Scientist: The target is a coil containing protein from a Pseudomonadota bacterium, possibly just one domain of it. The site combines helices and loops, and our binder is a nanobody.

The target sequence is MKYLKIDKCEAFNRRVSELAQARSMEPPREQNTLDLLEVMVNGMPQGGFDPATMKKRLRLMDVIEQARTNGMADQVGFEDADFEELKACAKSAKWVMLSADIVALTDEIEAGGSGS

The starting nanobody is EVQLVESGGGLVQAGGSLGLSCSASGLIFSDDDMGWYRQAPGKQREFVARISPSGSTKYADTVKGRFTISRDNAKNTVYLQMNSLKPEDTAVYYCSSVDRFFFEYWGQGTLVTVSS

In silico complex, binder last:
Amino acid sequence: MKYLKIDKCEAFNRRVSELAQARSMEPPREQNTLDLLEVMVNGMPQGGFDPATMKKRLRLMDVIEQARTNGMADQVGFEDADFEELKACAKSAKWVMLSADIVALTDEIEAGGSGS
Amino acid sequence: EVQLVESGGGLVQAGGSLGLSCSASGLIFSDDDMGWYRQAPGKQREFVARISPSGSTKYADTVKGRFTISRDNAKNTVYLQMNSLKPEDTAVYYCSSVDRFFFEYWGQGTLVTVSS
Repeated sequence: MKYLKIDKCEAFNRRVSELAQARSMEPPREQNTLDLLEVMVNGMPQGGFDPATMKKRLRLMDVIEQARTNGMADQVGFEDADFEELKACAKSAKWVMLSADIVALTDEIEAGGSGS
Repeated sequence: EVQLVESGGGLVQAGGSLGLSCSASGLIFSDDDMGWYRQAPGKQREFVARISPSGSTKYADTVKGRFTISRDNAKNTVYLQMNSLKPEDTAVYYCSSVDRFFFEYWGQGTLVTVSS
């Protein structure tokens, strides 16, 4: 099992609020690590999804949803094989903004999270 | 995948009214800033109206008082009611969304023709 902390992503939310204000838009609701992980997992790989990758991505989404429904969970855990797919997601993810929280999450994933 | 599908375009006489709808799928509609843009032949696409997740609205000066944007979160649909139409309102009208990560999505457009 590999674990990632669920943080409030304060730098990300501040950046989003700044962008919203600059465009005269309402700031989005506050987001956390699970929201950033969803962006990474929903990213389409080059050439699309083959069925094996699709199955891994669906398992990743199930884990994220379970952690979200668990309410006050402080971390989310992945089986080792699933965490390897998450590394691929993080590596290929594309973002439209600079954020220290995106970089920190990406680095945590690449480092292998925290072991059990 | 995100899909935005506009409908309700057509031919209408000057001074008339027309209602546009945009049905959204593959997104968390209630979190998105939704909008309408238009493009007349040979011109750049221009902003028409925007509605925030909380229902706050913004309009281009050229349509204020004549156009009304609204949303129905239960139906994942955004509307544009167009009254007192002018020949200058003739354009392809596009639905747009900006999600909580500032990714932007666009519909294919619906043609509105206002005859004199």

Colleague: Numbering runs sequentially along each chain, not by an antibody scheme. Every structure and outcome here comes from a model, with nothing measured in an assay.

Scientist: Round one changes the binder's D to Y at position 31 in CDR1 and S to Y at position 54 in CDR2. What happens?

Colleague: The pair is predicted to be severely damaging. D31 forms a salt bridge with target R29, and S54 hydrogen-bonds to target E26. With the tyrosines, no reliable pose emerges. Lost charge pairing or added bulk could be responsible.

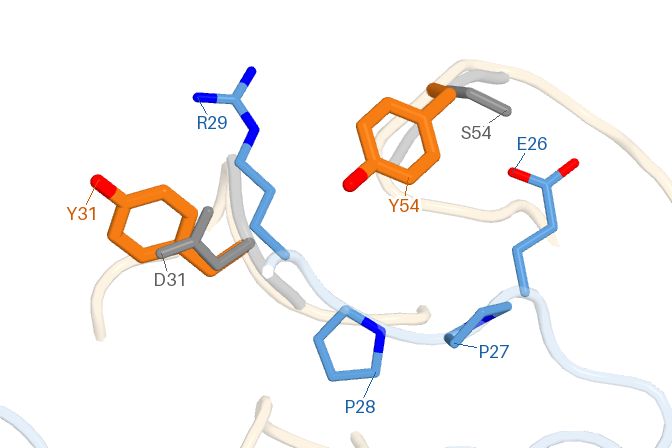
Tyrosines at binder positions 31 and 54 near target E26 and R29, with old side chains gray, new ones orange and target residues blue. These views use one predicted model apiece and draw its polar contacts as dashes; the discussion ignores those that don't recur across predictions.

Scientist: What about R to E at position 50 in CDR2, with E to D at position 104 in CDR3?

Colleague: That ranks worse. D104 preserves the salt bridge to target R23, but E50 only grazes target M25, which R50 rests against. Binder R100 also loses its backbone hydrogen bond to target Q31. Small gains elsewhere apparently fail to compensate.

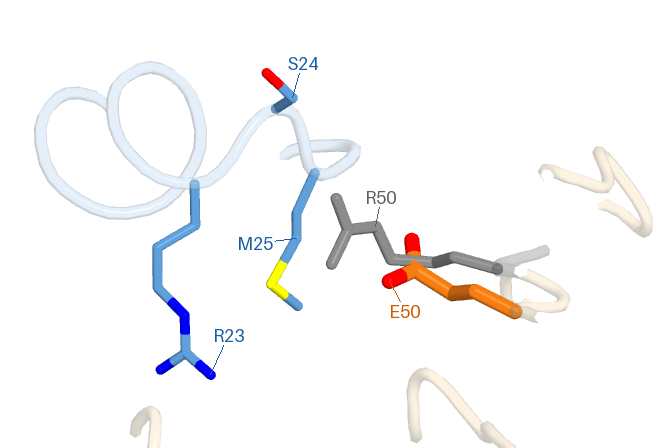
R to E at binder position 50, beside target R23, S24 and M25.

Scientist: And D to T at position 31, with S to G at position 54?

Colleague: The predicted effect is negative. Neutral T31 lets go of target R29, and G54 keeps only the backbone hydrogen bond to target E26. Either loss could matter. The starting sequence remains the working design.

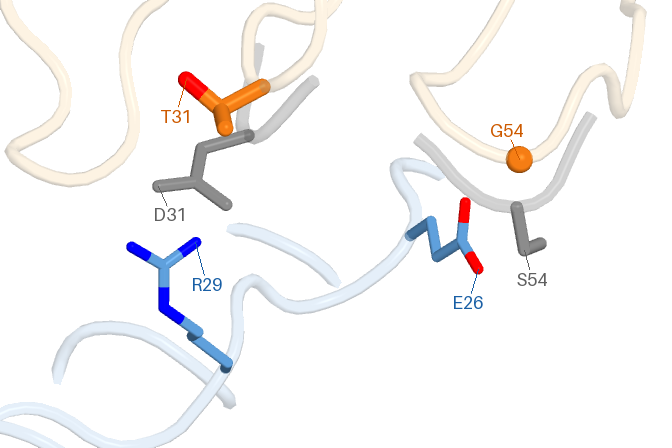
Threonine at binder position 31 and glycine at 54, with target R29 and E26.

Scientist: How does F to V at position 101, in CDR3, fare?

Colleague: It is predicted to bind better and enters the working design. F101 lies against target F12, Q31, D35 and V39, whereas valine retains just V39. Neighbouring R100 trades its salt bridge with target D35 for packing and a hydrogen bond to that residue's backbone. Perhaps the smaller side chain lets the loop settle more comfortably.

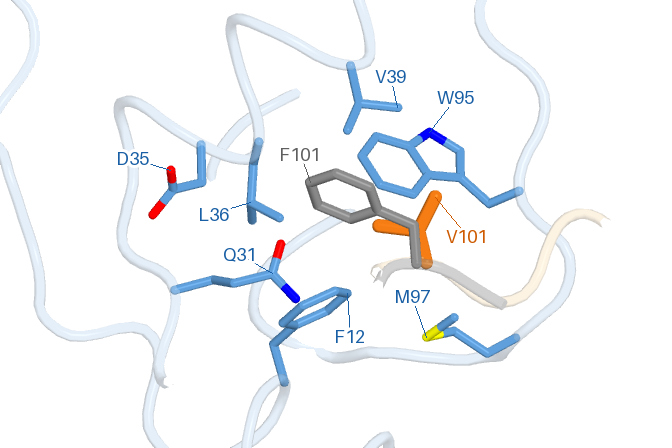
F to V at binder position 101, among target F12, Q31, D35 and V39.

Scientist: Next, D to F at position 31 and F to S at position 102 in CDR3?

Colleague: This ranks far worse, with no trustworthy pose. F102 covers a largely hydrophobic patch including target V16, L19, A20, M25 and M97, which small, polar serine is ill suited to fill. The bridge to target R29 is sacrificed too, so the blame cannot be divided.

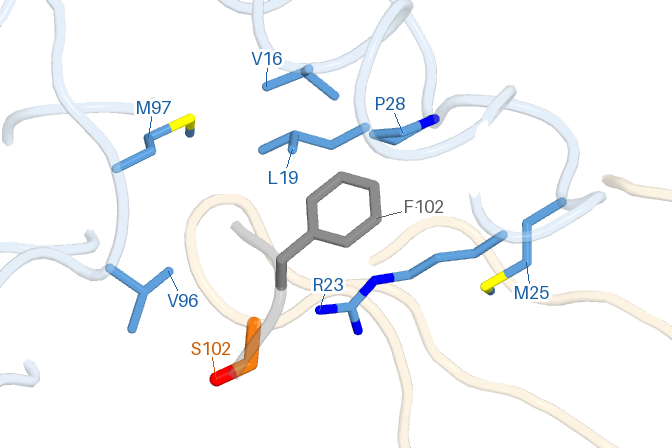
F to S at binder position 102, near target V16, L19, M25 and M97.

Scientist: What does R to E at position 100, in CDR3, do alone?

Colleague: It is predicted to be highly damaging. R100 hydrogen-bonds to target Q31 and the D35 backbone, and pairs with E38. Glutamate yields no dependable pose. Although arginine sits near the positive target R29, the acidic D35 and E38 seem to matter more and would repel a negative charge.

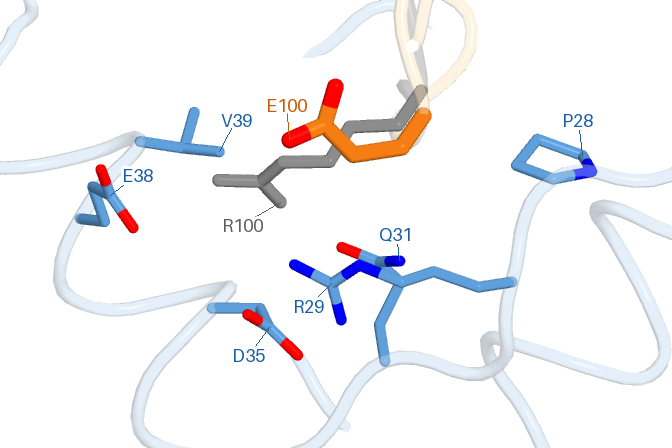
R to E at binder position 100, with target R29, Q31, D35 and E38.

Scientist: Suppose we take S to D at position 56 in CDR2 and R to P at position 100?

Colleague: The variant is predicted to bind much worse, and its placement is uncertain. Proline cannot supply arginine's charge or donate its hydrogen bonds. S56 only brushes target E26, but aspartate there could bring two acids together.

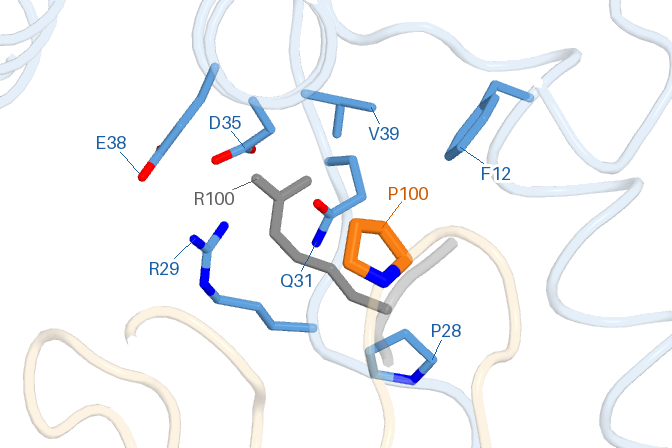
R to P at binder position 100, near target Q31, D35 and E38.

Scientist: What of V to M at position 98 and V to L at position 101, both in CDR3?

Colleague: The predicted effect is strongly negative. V98 sits against target M25 and V101 against target V39, and the variant has no convincing pose. Both replacements stay hydrophobic, so shape may be the problem. Size alone is a weak explanation at 101, which also accommodates phenylalanine.

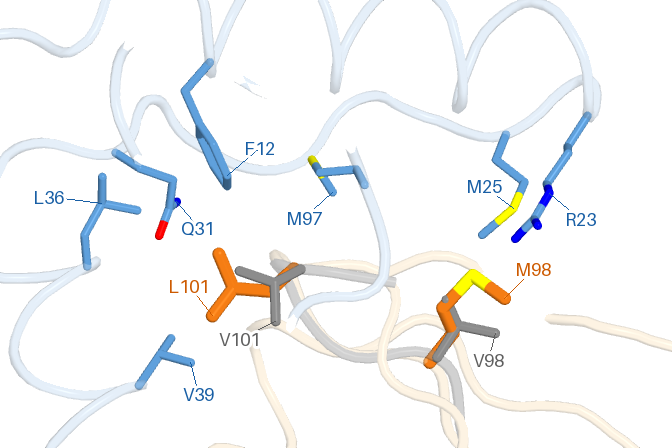
Methionine at binder position 98 and leucine at 101, with target M25 and V39.

Scientist: And K to S at position 58 in CDR2, with V to G at position 98?

Colleague: That ranks much worse, without a reliable pose. K58 scarcely reaches target S24, so I suspect glycine, which removes the side chain meeting target M25 and may loosen CDR3. The pair does not establish that.

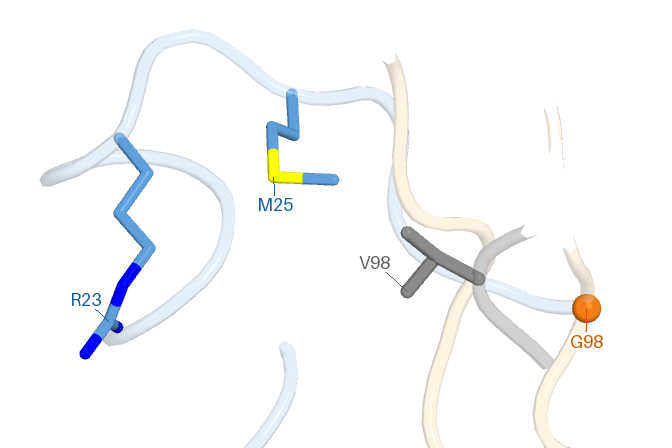
V to G at binder position 98, beside target R23 and M25.

Scientist: How about S to G at position 52 and K to R at position 58, both in CDR2?

Colleague: They are predicted to be advantageous, and both join the working design. R58 lies against target S24 and hydrogen-bonds to its backbone, plausibly thanks to its broad guanidinium group. G52 gives up serine's hydrogen bond to target E26, while binder P53 now leans on that residue. Neither substitution can claim the gain alone.

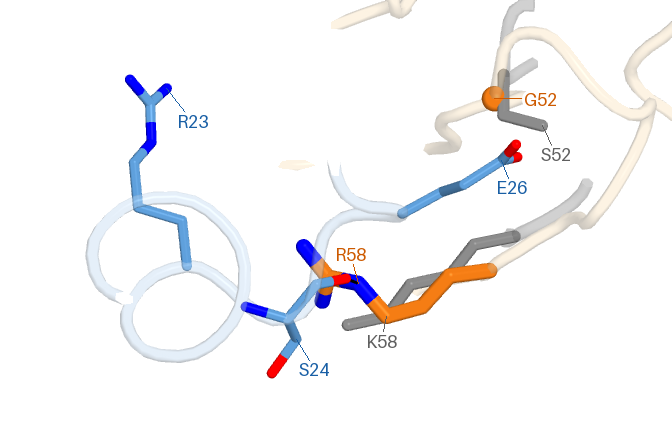
Glycine at binder position 52 and arginine at 58, with target R23, S24 and E26.

Scientist: What follows from D to S at position 32 in CDR1 and R to P at position 100?

Colleague: The pair is predicted to bind worse. Position 32 has no persistent target contact either way. P100 touches target P28 and Q31, but arginine's hydrogen bonds and its bridge to E38 vanish, which is the likelier cost.

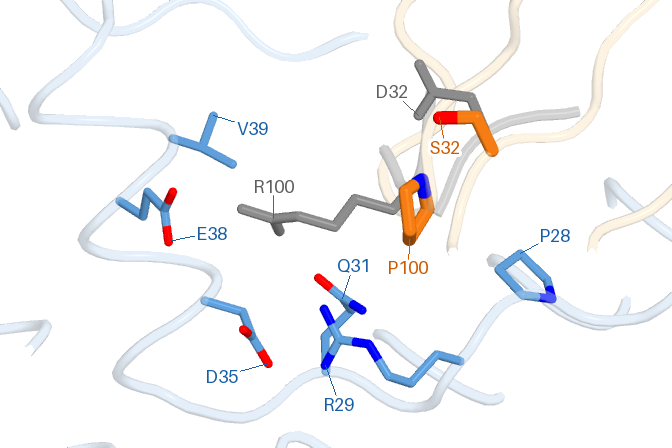
Serine at binder position 32 and proline at 100, with target P28, Q31 and E38.

Scientist: And F to I at position 103, in CDR3?

Colleague: It is predicted to be tolerated, ranking about level, and the working design keeps F103. The ring rests on target V96, which isoleucine hardly reaches, so close packing there appears dispensable.

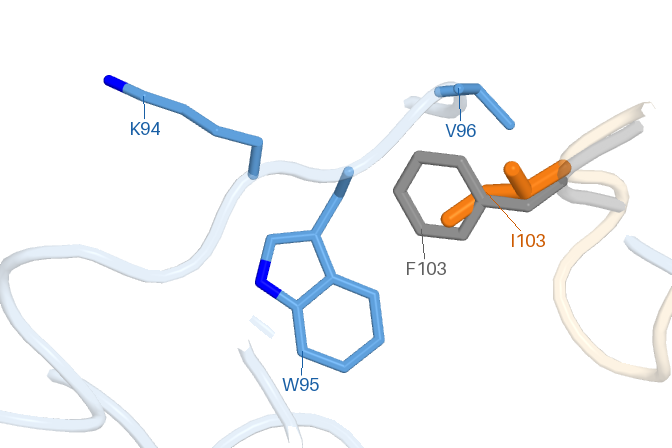
F to I at binder position 103, beside target K94, W95 and V96.

Scientist: What about D to N at position 31?

Colleague: That ranks worse. Asparagine has nearly aspartate's shape but no charge, and both the salt bridge and the packing with target R29 disappear. As a lone substitution, it points to the value of the negative charge.

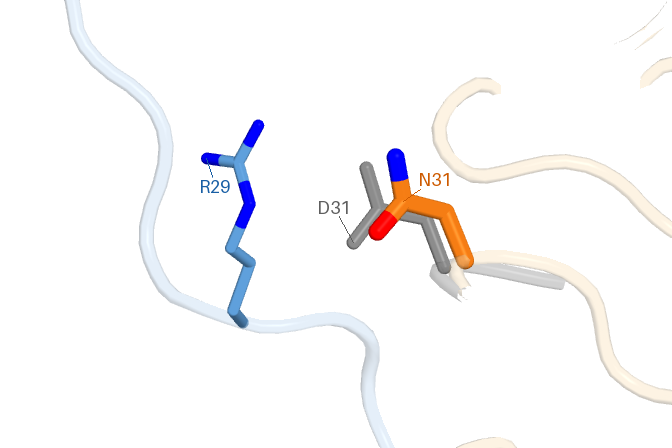
D to N at binder position 31, facing target R29.

Scientist: Then D to Y at position 33 in CDR1, with R to Y at position 50?

Colleague: The predicted effect is positive, and the working design takes both. D33 contacts target M25, while Y33 spreads across M25, E26 and P28. Y50 also meets M25, replacing an arginine that sits near the like-charged target R23. Each tyrosine hydrogen-bonds to the target E26 backbone. This loop seems to suit rings that cover nonpolar surface while offering a hydroxyl, though their separate contributions are unknown.

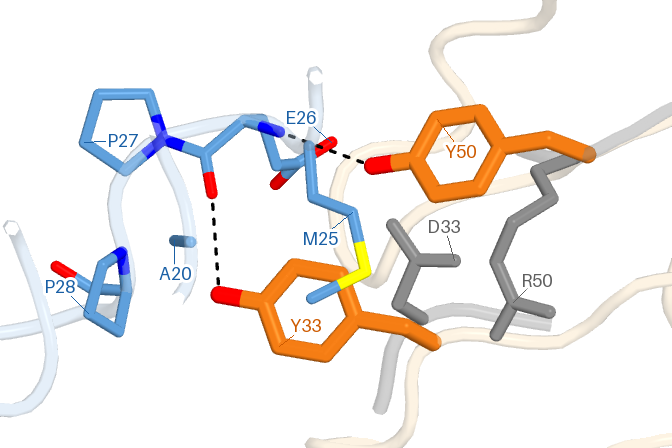
Tyrosines at binder positions 33 and 50, around target M25, E26 and P28.

Scientist: How do L to F at position 27 in CDR1 and F to D at position 102 fare?

Colleague: They are predicted to be very damaging, leaving the pose unresolved. L27 has no lasting target contact. F102 lies on target V16, L19, A20 and M25, where burying a charge would probably be costly.

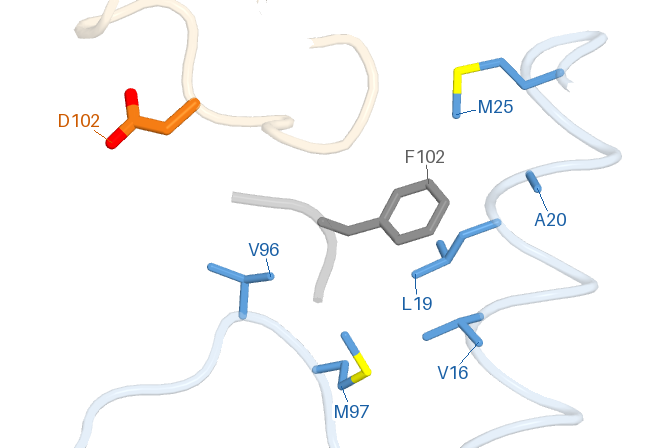
F to D at binder position 102, laid onto the earlier design's pose, near target V16, L19 and M25.

Scientist: What about D to W at position 31 and R to Y at position 100?

Colleague: This ranks far worse and has no credible pose. Neutral aromatics can replace neither D31's salt bridge to target R29 nor R100's to target E38.

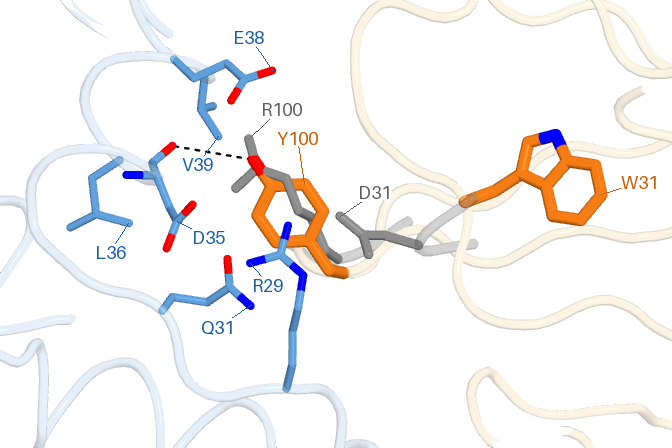
Tryptophan at binder position 31 and tyrosine at 100, with target R29, D35 and E38.

Scientist: And R to Y at position 100 with E to N at position 104?

Colleague: Predicted binding is much worse, with no settled placement. Besides arginine's link to target E38, this removes the charge that pairs with target R23, so either could contribute.

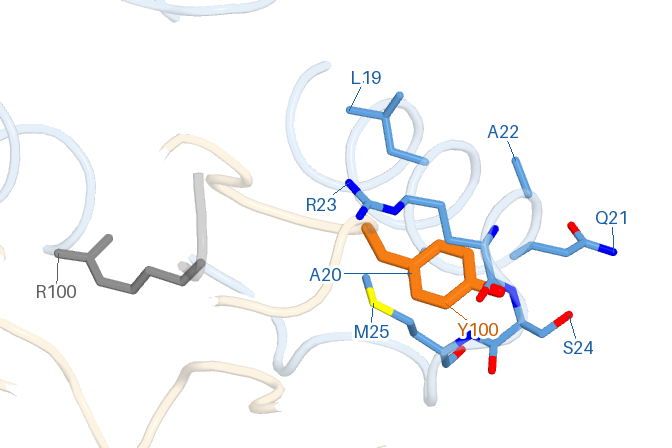
R to Y at binder position 100, laid onto the earlier design's pose, with target L19 through M25.

Scientist: What if S to D at position 54 accompanies R to Y at position 100?

Colleague: The predicted effect is sharply negative, and the pose is unreliable. Aspartate puts an acid where serine hydrogen-bonds to the acidic target E26. Tyrosine at 100 is common to these rounds, making it suspect, although it never appears alone.

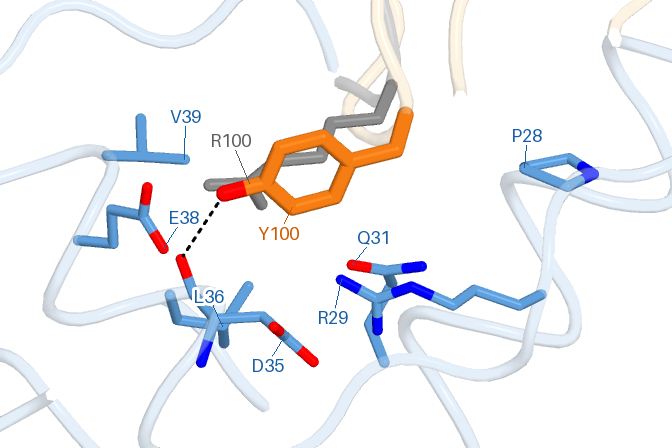
R to Y at binder position 100, among target Q31, D35 and E38.

Scientist: And F to M at position 102?

Colleague: Its predicted effect is neutral, so F102 stays. Methionine loses target V16 but still covers L19, A20 and M25. Set beside the serine and aspartate variants, this suggests that hydrophobic bulk matters more than an aromatic ring.

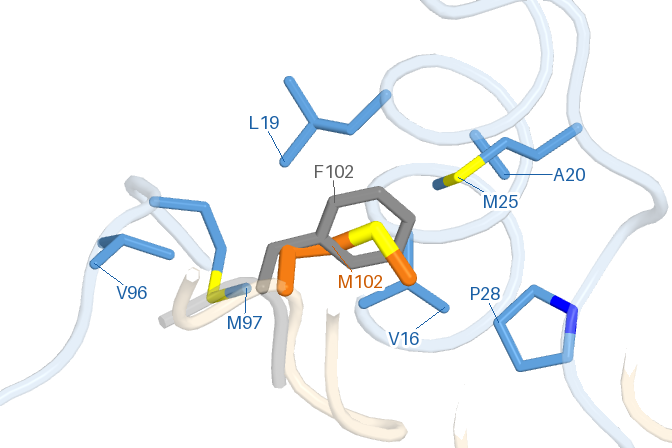
F to M at binder position 102, against target V16, L19, A20 and M25.

Scientist: Which design comes out best overall?

Colleague: The one with Y33, Y50, G52, R58 and V101. It is predicted to bind far better than the start, with a confidently modelled interface.

Its sequence is EVQLVESGGGLVQAGGSLGLSCSASGLIFSDDYMGWYRQAPGKQREFVAYIGPSGSTRYADTVKGRFTISRDNAKNTVYLQMNSLKPEDTAVYYCSSVDRVFFEYWGQGTLVTVSS

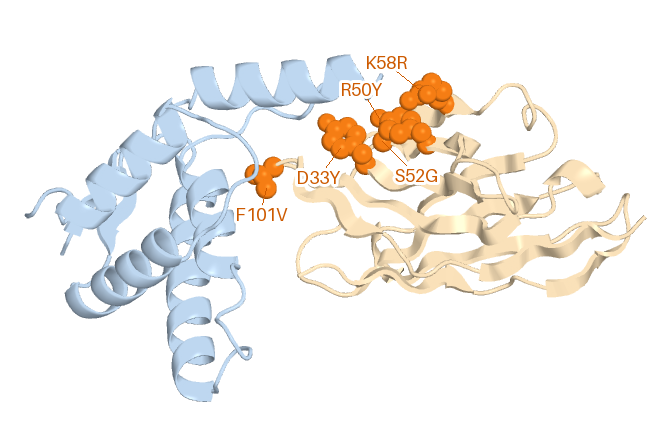
The whole final complex, with the target pale blue, the binder pale orange and side chains differing from the start as orange spheres.

Scientist: So what does this target want from a binder?

Colleague: The predictions favor a hydrophobic core flanked by complementary charges. In the binder, that means phenylalanine or methionine at 102 for the patch around target L19, compact valine at 101 by target F12 and V39, and valine retained at 98. Position 103 is more forgiving. Binder R100 serves target Q31, D35 and E38, and D31 pairs with target R29, while E104 meets target R23, though its importance is never isolated.

Along the target loop from S24 to P28, the predictions favor the tyrosine pair at binder 33 and 50, glycine at 52 together with arginine at 58, and serines kept at 54 and 56 to hydrogen-bond with target E26. They argue against neutralizing 31 or replacing R100 and, less directly, against polar residues at 102, resizing 98 or adding acids beside target E26.